# Mutating a minibinder against MoaD

The target was the molybdopterin synthase subunit MoaD from Glycomyces, and the binder was a 67-residue minibinder.

Target sequence: MSTDVKIPAALASECGGARHLTVDLDEHATLADLLDAVAAAHPRLGRRLRDESGRLRRFVNVYIGDEESRRLQGLDTPLDGREIQILPSIAGG

Starting design: SIKKELRKMLEKMEKALEKGESLDKEWKDFAKFMKKEGKDEDELDPESVEIIKKIYDLGIEEDEREQ

Predicted starting complex, target first:
Amino acid sequence: MSTDVKIPAALASECGGARHLTVDLDEHATLADLLDAVAAAHPRLGRRLRDESGRLRRFVNVYIGDEESRRLQGLDTPLDGREIQILPSIAGG
Amino acid sequence: SIKKELRKMLEKMEKALEKGESLDKEWKDFAKFMKKEGKDEDELDPESVEIIKKIYDLGIEEDEREQ
Repeated sequence: MSTDVKIPAALASECGGARHLTVDLDEHATLADLLDAVAAAHPRLGRRLRDESGRLRRFVNVYIGDEESRRLQGLDTPLDGREIQILPSIAGG
Repeated sequence: SIKKELRKMLEKMEKALEKGESLDKEWKDFAKFMKKEGKDEDELDPESVEIIKKIYDLGIEEDEREQ
């Protein structure tokens, strides 16, 4: 399964200036699996997305298509090939 | 302007972090502002994008200090 990840302009420098990443995943992959792959390829970007506990940072949200991942199953949300977008988020609010 | 508002938020965050204060209020304000204005990040001038990157950096700095 090939999944496209759209990177905000403010974070592109952490992945070589790329605004889009393409990630190949097992067809049963979750969002956590996608973020693991991103962090393996781009460690600095990965550290900006998740804290040391593996949780999304308070100021980051990830959309699967039009759906905010926190409104789904969070990091356990199964992926289905829809585009992933990384955007600022309101945490705790 | 968007750039002026982003600079104000960055300055508030920098001052609060320097004093060892929580950035909780500033994050809520930034997130609310970005939700309202920041949908078209690709349309922002380069300086505004750089300010947003610095704001993200401060968020990471706060998280790591609290570890």

All structures and binding outcomes here were predicted by computer, and none was measured.

The starting design sat against MoaD through helices 2 and 3. From helix 2, Trp27 lay on target Phe59 and Ala31 on target Ile90. From helix 3, Tyr56 met target Ala10, Leu11, Phe59 and Pro88. Around these nonpolar contacts, acidic binder residues paired with target Lys6, Arg19, Arg48, Arg57 and Arg58.

Each variant was made from the best design so far, the incumbent, and compared with it. Residues belong to the binder unless marked as the target's.

## 1. Lys32→Arg + Ile60→Leu

Owing to Lys32→Arg + Ile60→Leu, the modelled complex strengthened. Position 32, on helix 2, had no lasting contact before or after. On helix 3, Ile60 had touched target Arg48, Arg57 and Phe59, of which leucine kept only Arg57. Elsewhere, Trp27 and Phe30 reached target Pro88, and Trp27 hydrogen-bonded to the backbone of target Ser89, suggesting a better-seated helix 2. Both mutations were kept.

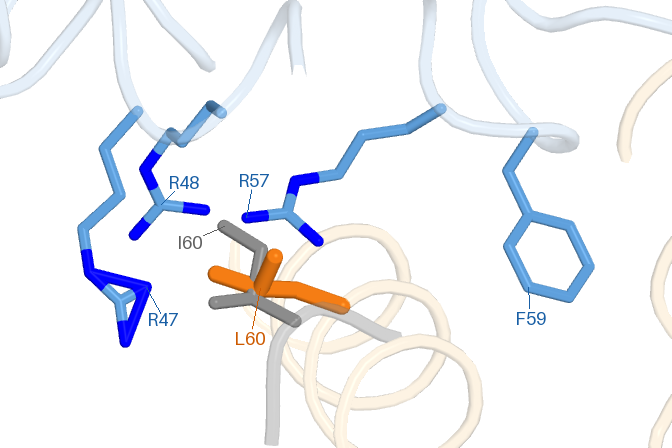
Ile60→Leu beside target Arg48, Arg57 and Phe59, with the old side chain gray, the new one orange and target residues blue. Only one of the repeated predictions is pictured each time, with dashes for its possible hydrogen bonds; the text goes by what most predictions agree on, which may be fewer bonds.

## 2. Trp27→Leu + Tyr56→Met

The Trp27→Leu + Tyr56→Met variant was predicted to bind worse and was dropped. Leu27 touched only target Arg58, giving up tryptophan's contacts with target Phe59, Pro88 and Ser89. Met56 exchanged target Ala10 for Phe59. This surface may prefer broad aromatic rings, though the two effects were not separated.

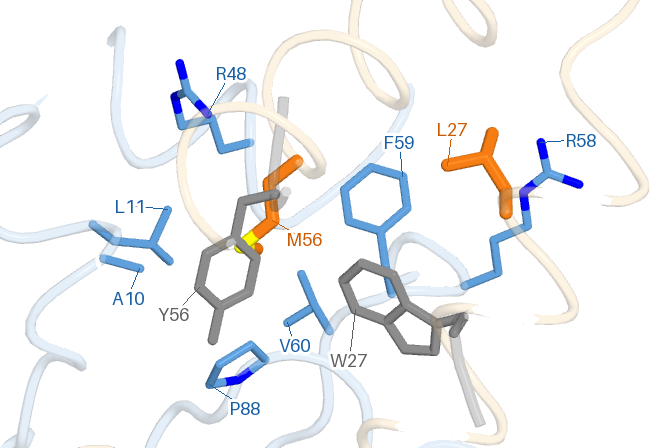
Trp27→Leu + Tyr56→Met with target Leu11, Arg58, Phe59 and Pro88.

## 3. Tyr56→Trp

The prediction placed Tyr56→Trp above the incumbent, and it was carried forward. The new ring stayed on target Leu11 and Pro88, left target Ala10 and reached target Leu87. The larger indole probably filled this hydrophobic patch more fully.

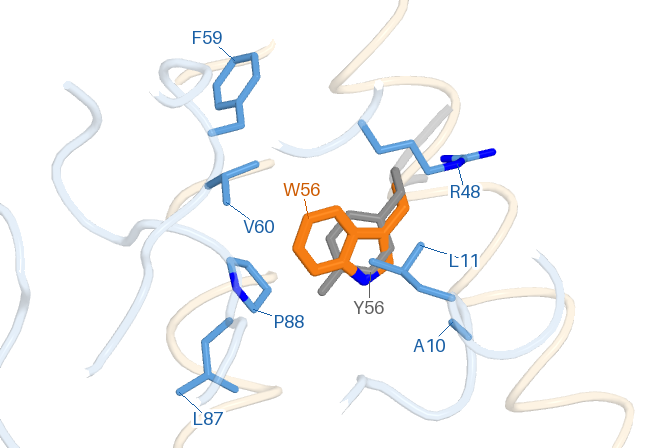
Tyr56→Trp among target Ala10, Leu11, Leu87 and Pro88.

## 4. Asp57→Leu + Leu60→Arg

Asp57→Leu + Leu60→Arg versus the incumbent: far weaker, as computed. The variant could not be placed reliably and was discarded. Asp57 had formed a salt bridge with target Arg48, while Leu60 lay against target Arg48 and Arg57. Removing an acid and adding a positive charge there plausibly caused repulsion.

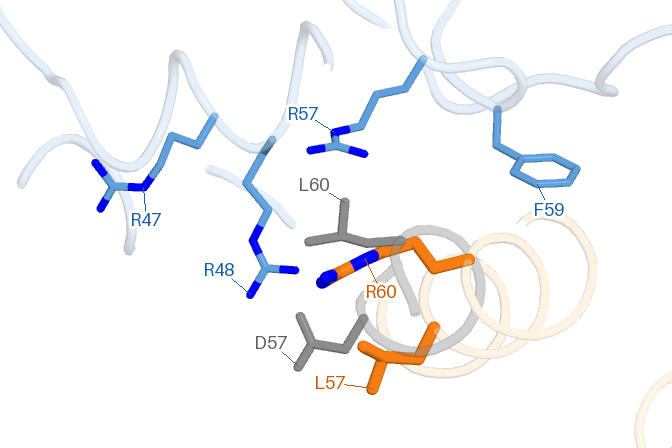
Asp57→Leu + Leu60→Arg near target Arg47, Arg48 and Arg57.

## 5. Trp27→Val + Trp56→Met + Asp57→Gln

With Trp27→Val + Trp56→Met + Asp57→Gln, predicted affinity fell far below the incumbent's. Val27 lacked tryptophan's hydrogen bonds to the backbone of target Phe59 and Ser89, and Met56 did not reach target Leu87. Gln57 reduced the salt bridge with target Arg48 to a hydrogen bond. Any of these could have contributed, and no mutation was kept.

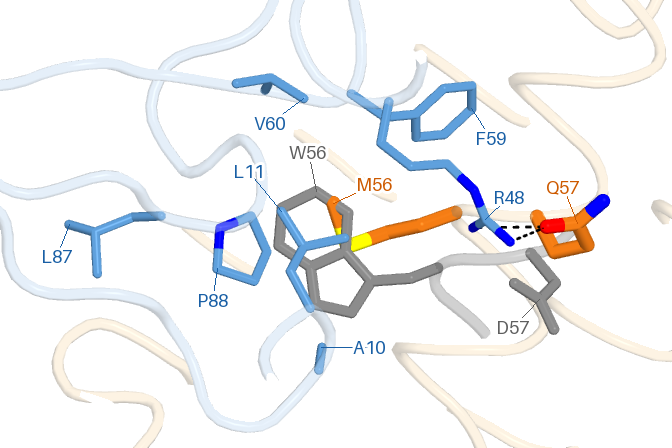
Trp56→Met + Asp57→Gln with target Leu11, Arg48, Leu87 and Pro88.

## 6. Ala31→Arg + Glu64→Trp

Owing to Ala31→Arg + Glu64→Trp, the predicted complex weakened greatly, and the incumbent stood. No dependable arrangement emerged. Ala31 had sat against target Pro88 and Ile90, where arginine may not fit, and tryptophan could not replace the salt bridge from Glu64, on helix 3, to target Arg57.

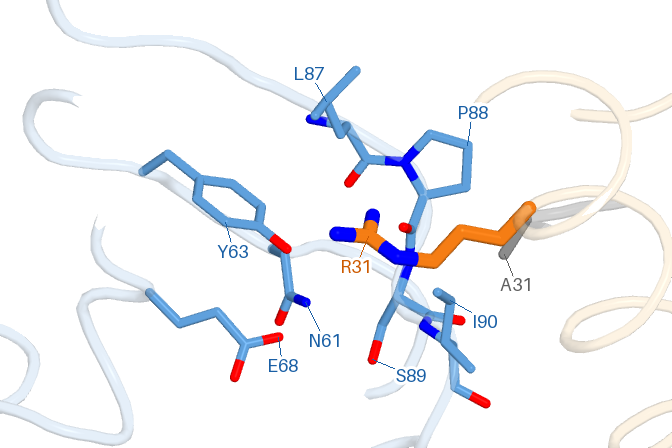
Ala31→Arg, laid onto the earlier design's pose, near target Leu87, Pro88 and Ile90.

## 7. Asp24→Glu + Glu62→Phe

The Asp24→Glu + Glu62→Phe variant was expected to bind better and became the incumbent. On helix 2, the longer Glu24 kept the salt bridge to target Arg58 and also reached target Phe59. On helix 3, Phe62 touched that same ring, as glutamate had. Either mutation may have improved its burial.

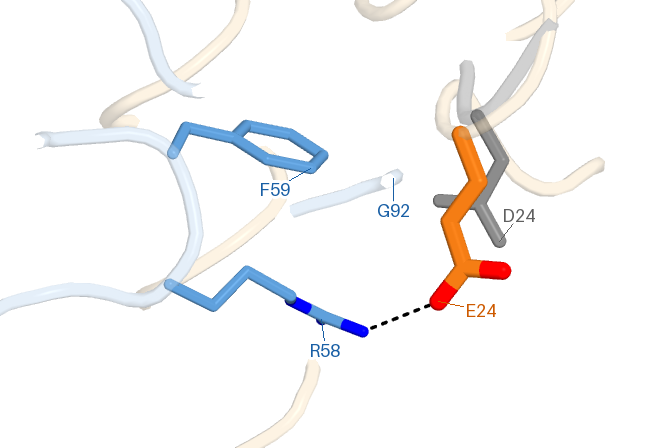
Asp24→Glu beside target Arg58 and Phe59.

## 8. Ala31→Val + Glu41→Trp

Modelling placed Ala31→Val + Glu41→Trp far below the incumbent. The variant had no trustworthy placement and was dropped. Glu41, on helix 2, had bonded to target Arg19 and the backbone of target Ala9, roles suited to a carboxylate. Branched valine may also have crowded target Pro88 and Ile90.

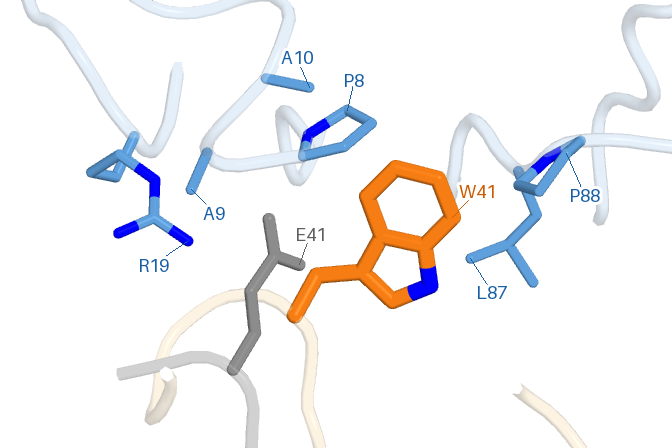
Glu41→Trp near target Pro8, Ala9 and Arg19.

## 9. Lys53→Tyr + Trp56→Val + Glu64→Trp

Lys53→Tyr + Trp56→Val + Glu64→Trp versus the incumbent: much weaker in the prediction, and not retained. These helix 3 mutations removed the indole from the hydrophobic patch, along with the charges that paired with target Glu14 and Arg57. The binder's position was too uncertain to read new contacts.

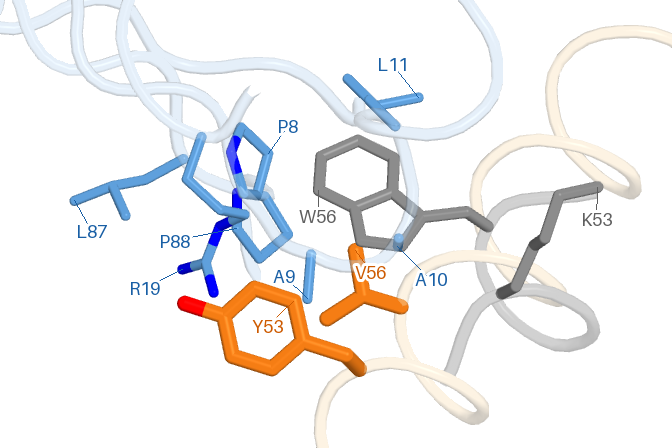
Lys53→Tyr + Trp56→Val with target Ala10, Leu11, Leu87 and Pro88.

## 10. Phe62→Glu + Glu64→Gly

With Phe62→Glu + Glu64→Gly, computed affinity decreased sharply, so the incumbent remained. Glu62 only grazed target Phe59, and Gly64 could not form the salt bridge to target Arg57. Glycine may also have loosened helix 3, which lost contacts with target Ala9, Ala10 and Glu14.

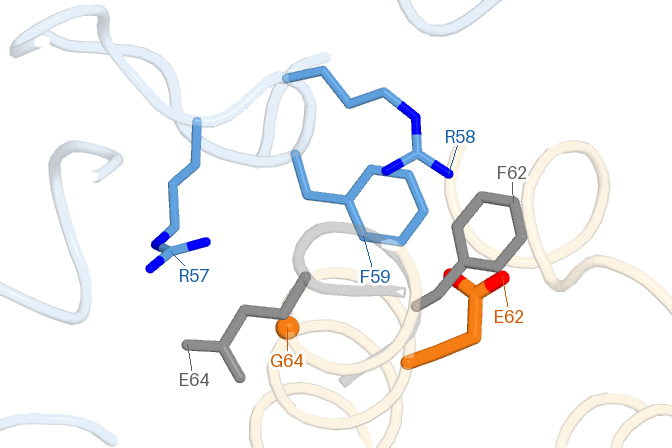
Phe62→Glu + Glu64→Gly beside target Arg57, Arg58 and Phe59.

## 11. Lys28→Tyr + Phe30→Tyr

After Lys28→Tyr + Phe30→Tyr, the modelled complex stayed about as strong as before. On helix 2, Lys28 had only brushed target Ile90, whereas tyrosine spread over target Phe59, Ser89, Ile90 and Ala91. Tyr30 remained on target Pro88. Losses elsewhere, including Trp27's hydrogen bond to target Phe59, may have offset the added surface. Neither mutation was kept.

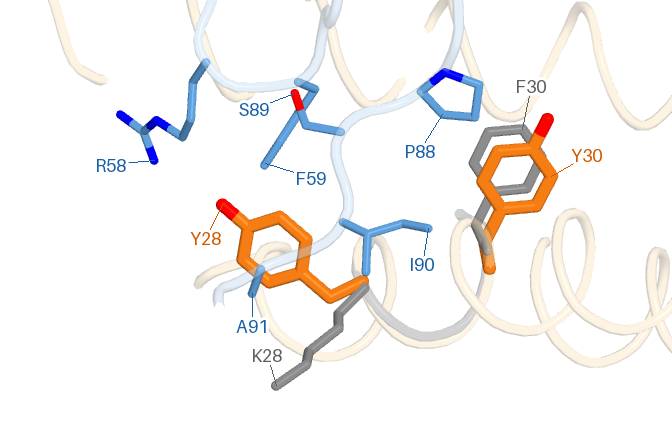
Lys28→Tyr + Phe30→Tyr with target Phe59, Pro88, Ile90 and Ala91.

## 12. Val49→Leu + Lys53→Asn

The Val49→Leu + Lys53→Asn variant was predicted to bind worse and was set aside. On helix 3, Leu49 held target Ala9 but lost target Ala10. Asn53 gave up the salt bridge to target Glu14 and bonded to the backbone of target Ala10 instead of resting against it. Poorer coverage of that alanine was a possible cause.

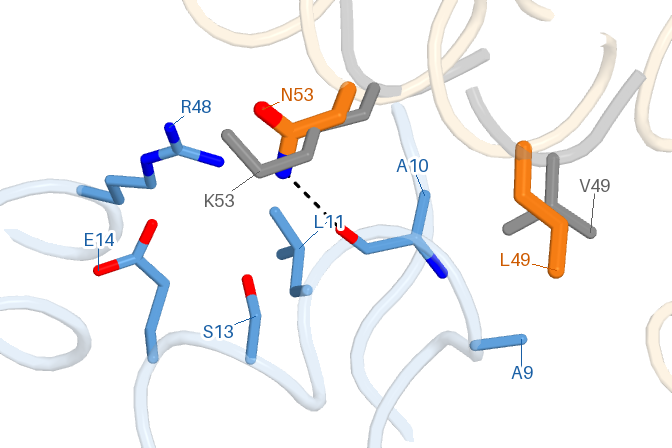
Val49→Leu + Lys53→Asn near target Ala9, Ala10 and Glu14.

## 13. Arg32→Met + Asp63→Gln

The calculation put Arg32→Met + Asp63→Gln above the incumbent, and both were adopted. Met32 settled on target Ile90, which arginine had scarcely reached. Gln63 traded salt bridges with target Arg57 and Arg58 for close packing and hydrogen bonds to the backbone of target Arg58 and Phe59. An amide, which both donates and accepts hydrogen bonds, may suit this loop, though its share of the gain was not isolated.

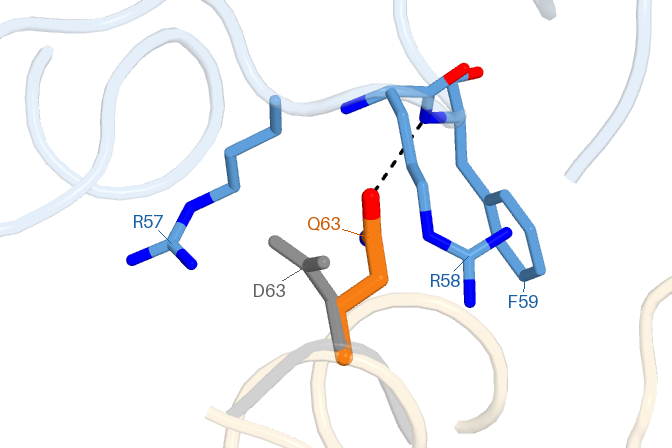
Asp63→Gln beside target Arg57, Arg58 and Phe59.

## 14. Lys28→Glu + Lys35→Arg + Ile52→Ala

Lys28→Glu + Lys35→Arg + Ile52→Ala versus the incumbent: stronger, as modelled. On helix 2, Lys35 had touched only target Ile90. Arginine also met target Leu87 and hydrogen-bonded to target Asn61 and Tyr63 and the backbone of target Pro88 and Gly93. Glu28 stayed on target Ile90, while Ala52, on helix 3, largely withdrew from target Ala10. The guanidinium network seemed the likeliest explanation, but it was never tested alone. All three were carried forward.

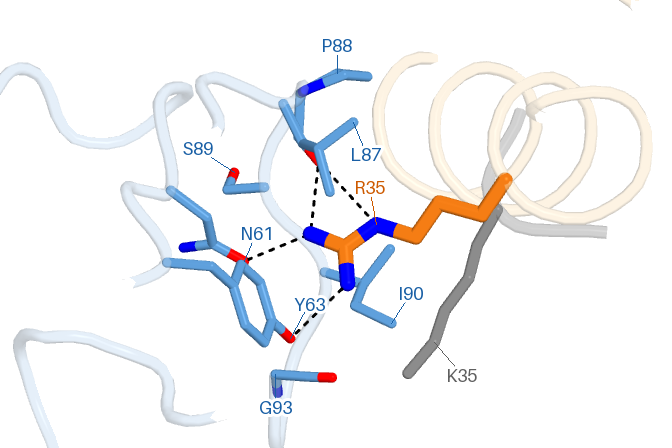
Lys35→Arg among target Asn61, Tyr63, Pro88 and Gly93.

## 15. Glu37→Asn + Lys53→Ala

With Glu37→Asn + Lys53→Ala, predicted affinity roughly matched the incumbent's, and neither was adopted. Position 37, on helix 2, had no persistent contact either way. Ala53 still touched target Ala10 but lost the bonds to target Ser13 and Glu14, suggesting that these added little.

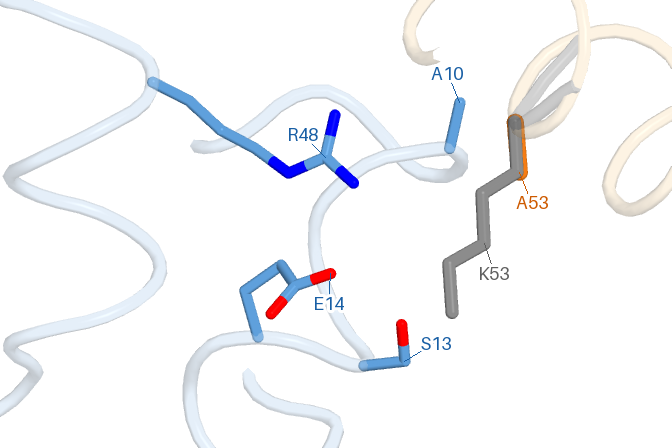
Lys53→Ala with target Ala10, Ser13 and Glu14.

## 16. Met34→Phe + Glu41→Asp

Owing to Met34→Phe + Glu41→Asp, the computed complex weakened greatly, and the pair was rejected. On helix 2, Phe34 lost methionine's faint contact with target Pro88, while Asp41 kept the bonds to target Ala9 and Arg19. Arg35 left target Leu87 and Trp56 left target Pro8, but these modest shifts did not explain so large a drop.

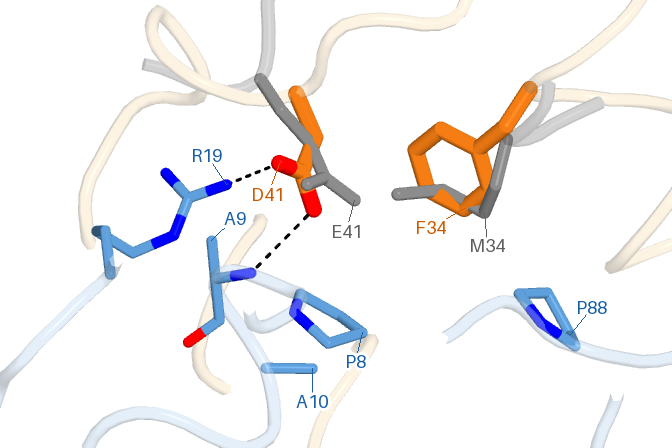
Met34→Phe + Glu41→Asp near target Ala9, Arg19 and Pro88.

## 17. Arg35→Tyr + Lys53→His + Glu66→Gln

The Arg35→Tyr + Lys53→His + Glu66→Gln variant was expected to bind far worse and was dropped. Tyr35 retained only the contact with target Ile90. His53 and Gln66, the latter in the terminal loop, replaced salt bridges to target Glu14 and Arg58 with hydrogen bonds. Losing arginine's network plausibly mattered, although the effects were not separated.

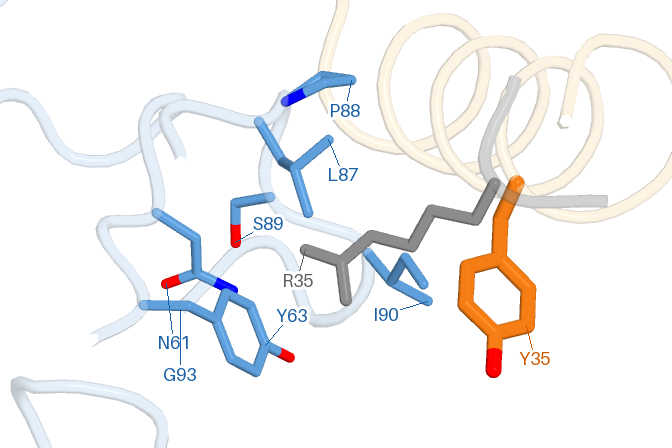
Arg35→Tyr among target Asn61, Tyr63 and Ile90.

## The final design

Variant 14 was the overall best, predicted to bind far better than the start and with a confidently modelled interface. It carried Asp24→Glu + Lys28→Glu + Lys32→Met + Lys35→Arg + Ile52→Ala + Tyr56→Trp + Ile60→Leu + Glu62→Phe + Asp63→Gln.

Final sequence: SIKKELRKMLEKMEKALEKGESLEKEWEDFAMFMRKEGKDEDELDPESVEIAKKIWDLGLEFQEREQ

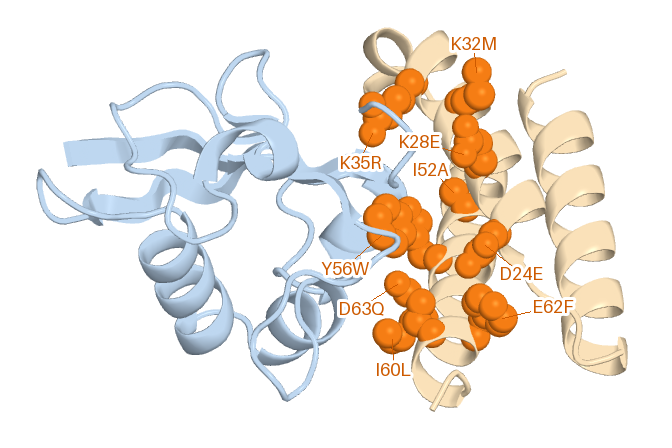
The final complex, with the target pale blue, the binder pale orange and side chains that differ from the start as orange spheres.

## What MoaD wants from a binder

The predictions favored an aromatic core: Trp56 against target Leu11, Leu87 and Pro88, with Trp27 and Phe62 on target Phe59. Only Trp56 was tested as a single mutation, so the other preferences were inferred from combinations.

Around that core, they favored hydrogen bonds to the target backbone from Arg35 and Gln63, and a nonpolar Leu60 along target Arg57. Acids at positions 24, 41, 57 and 64 complemented target Arg58, Arg19, Arg48 and Arg57, respectively. Lys53's charge appeared dispensable.

They disfavored combinations that shrank either tryptophan, enlarged Ala31, replaced Arg35, Glu41, Asp57 or Glu64, or put a positive charge at position 60 among the target's arginines.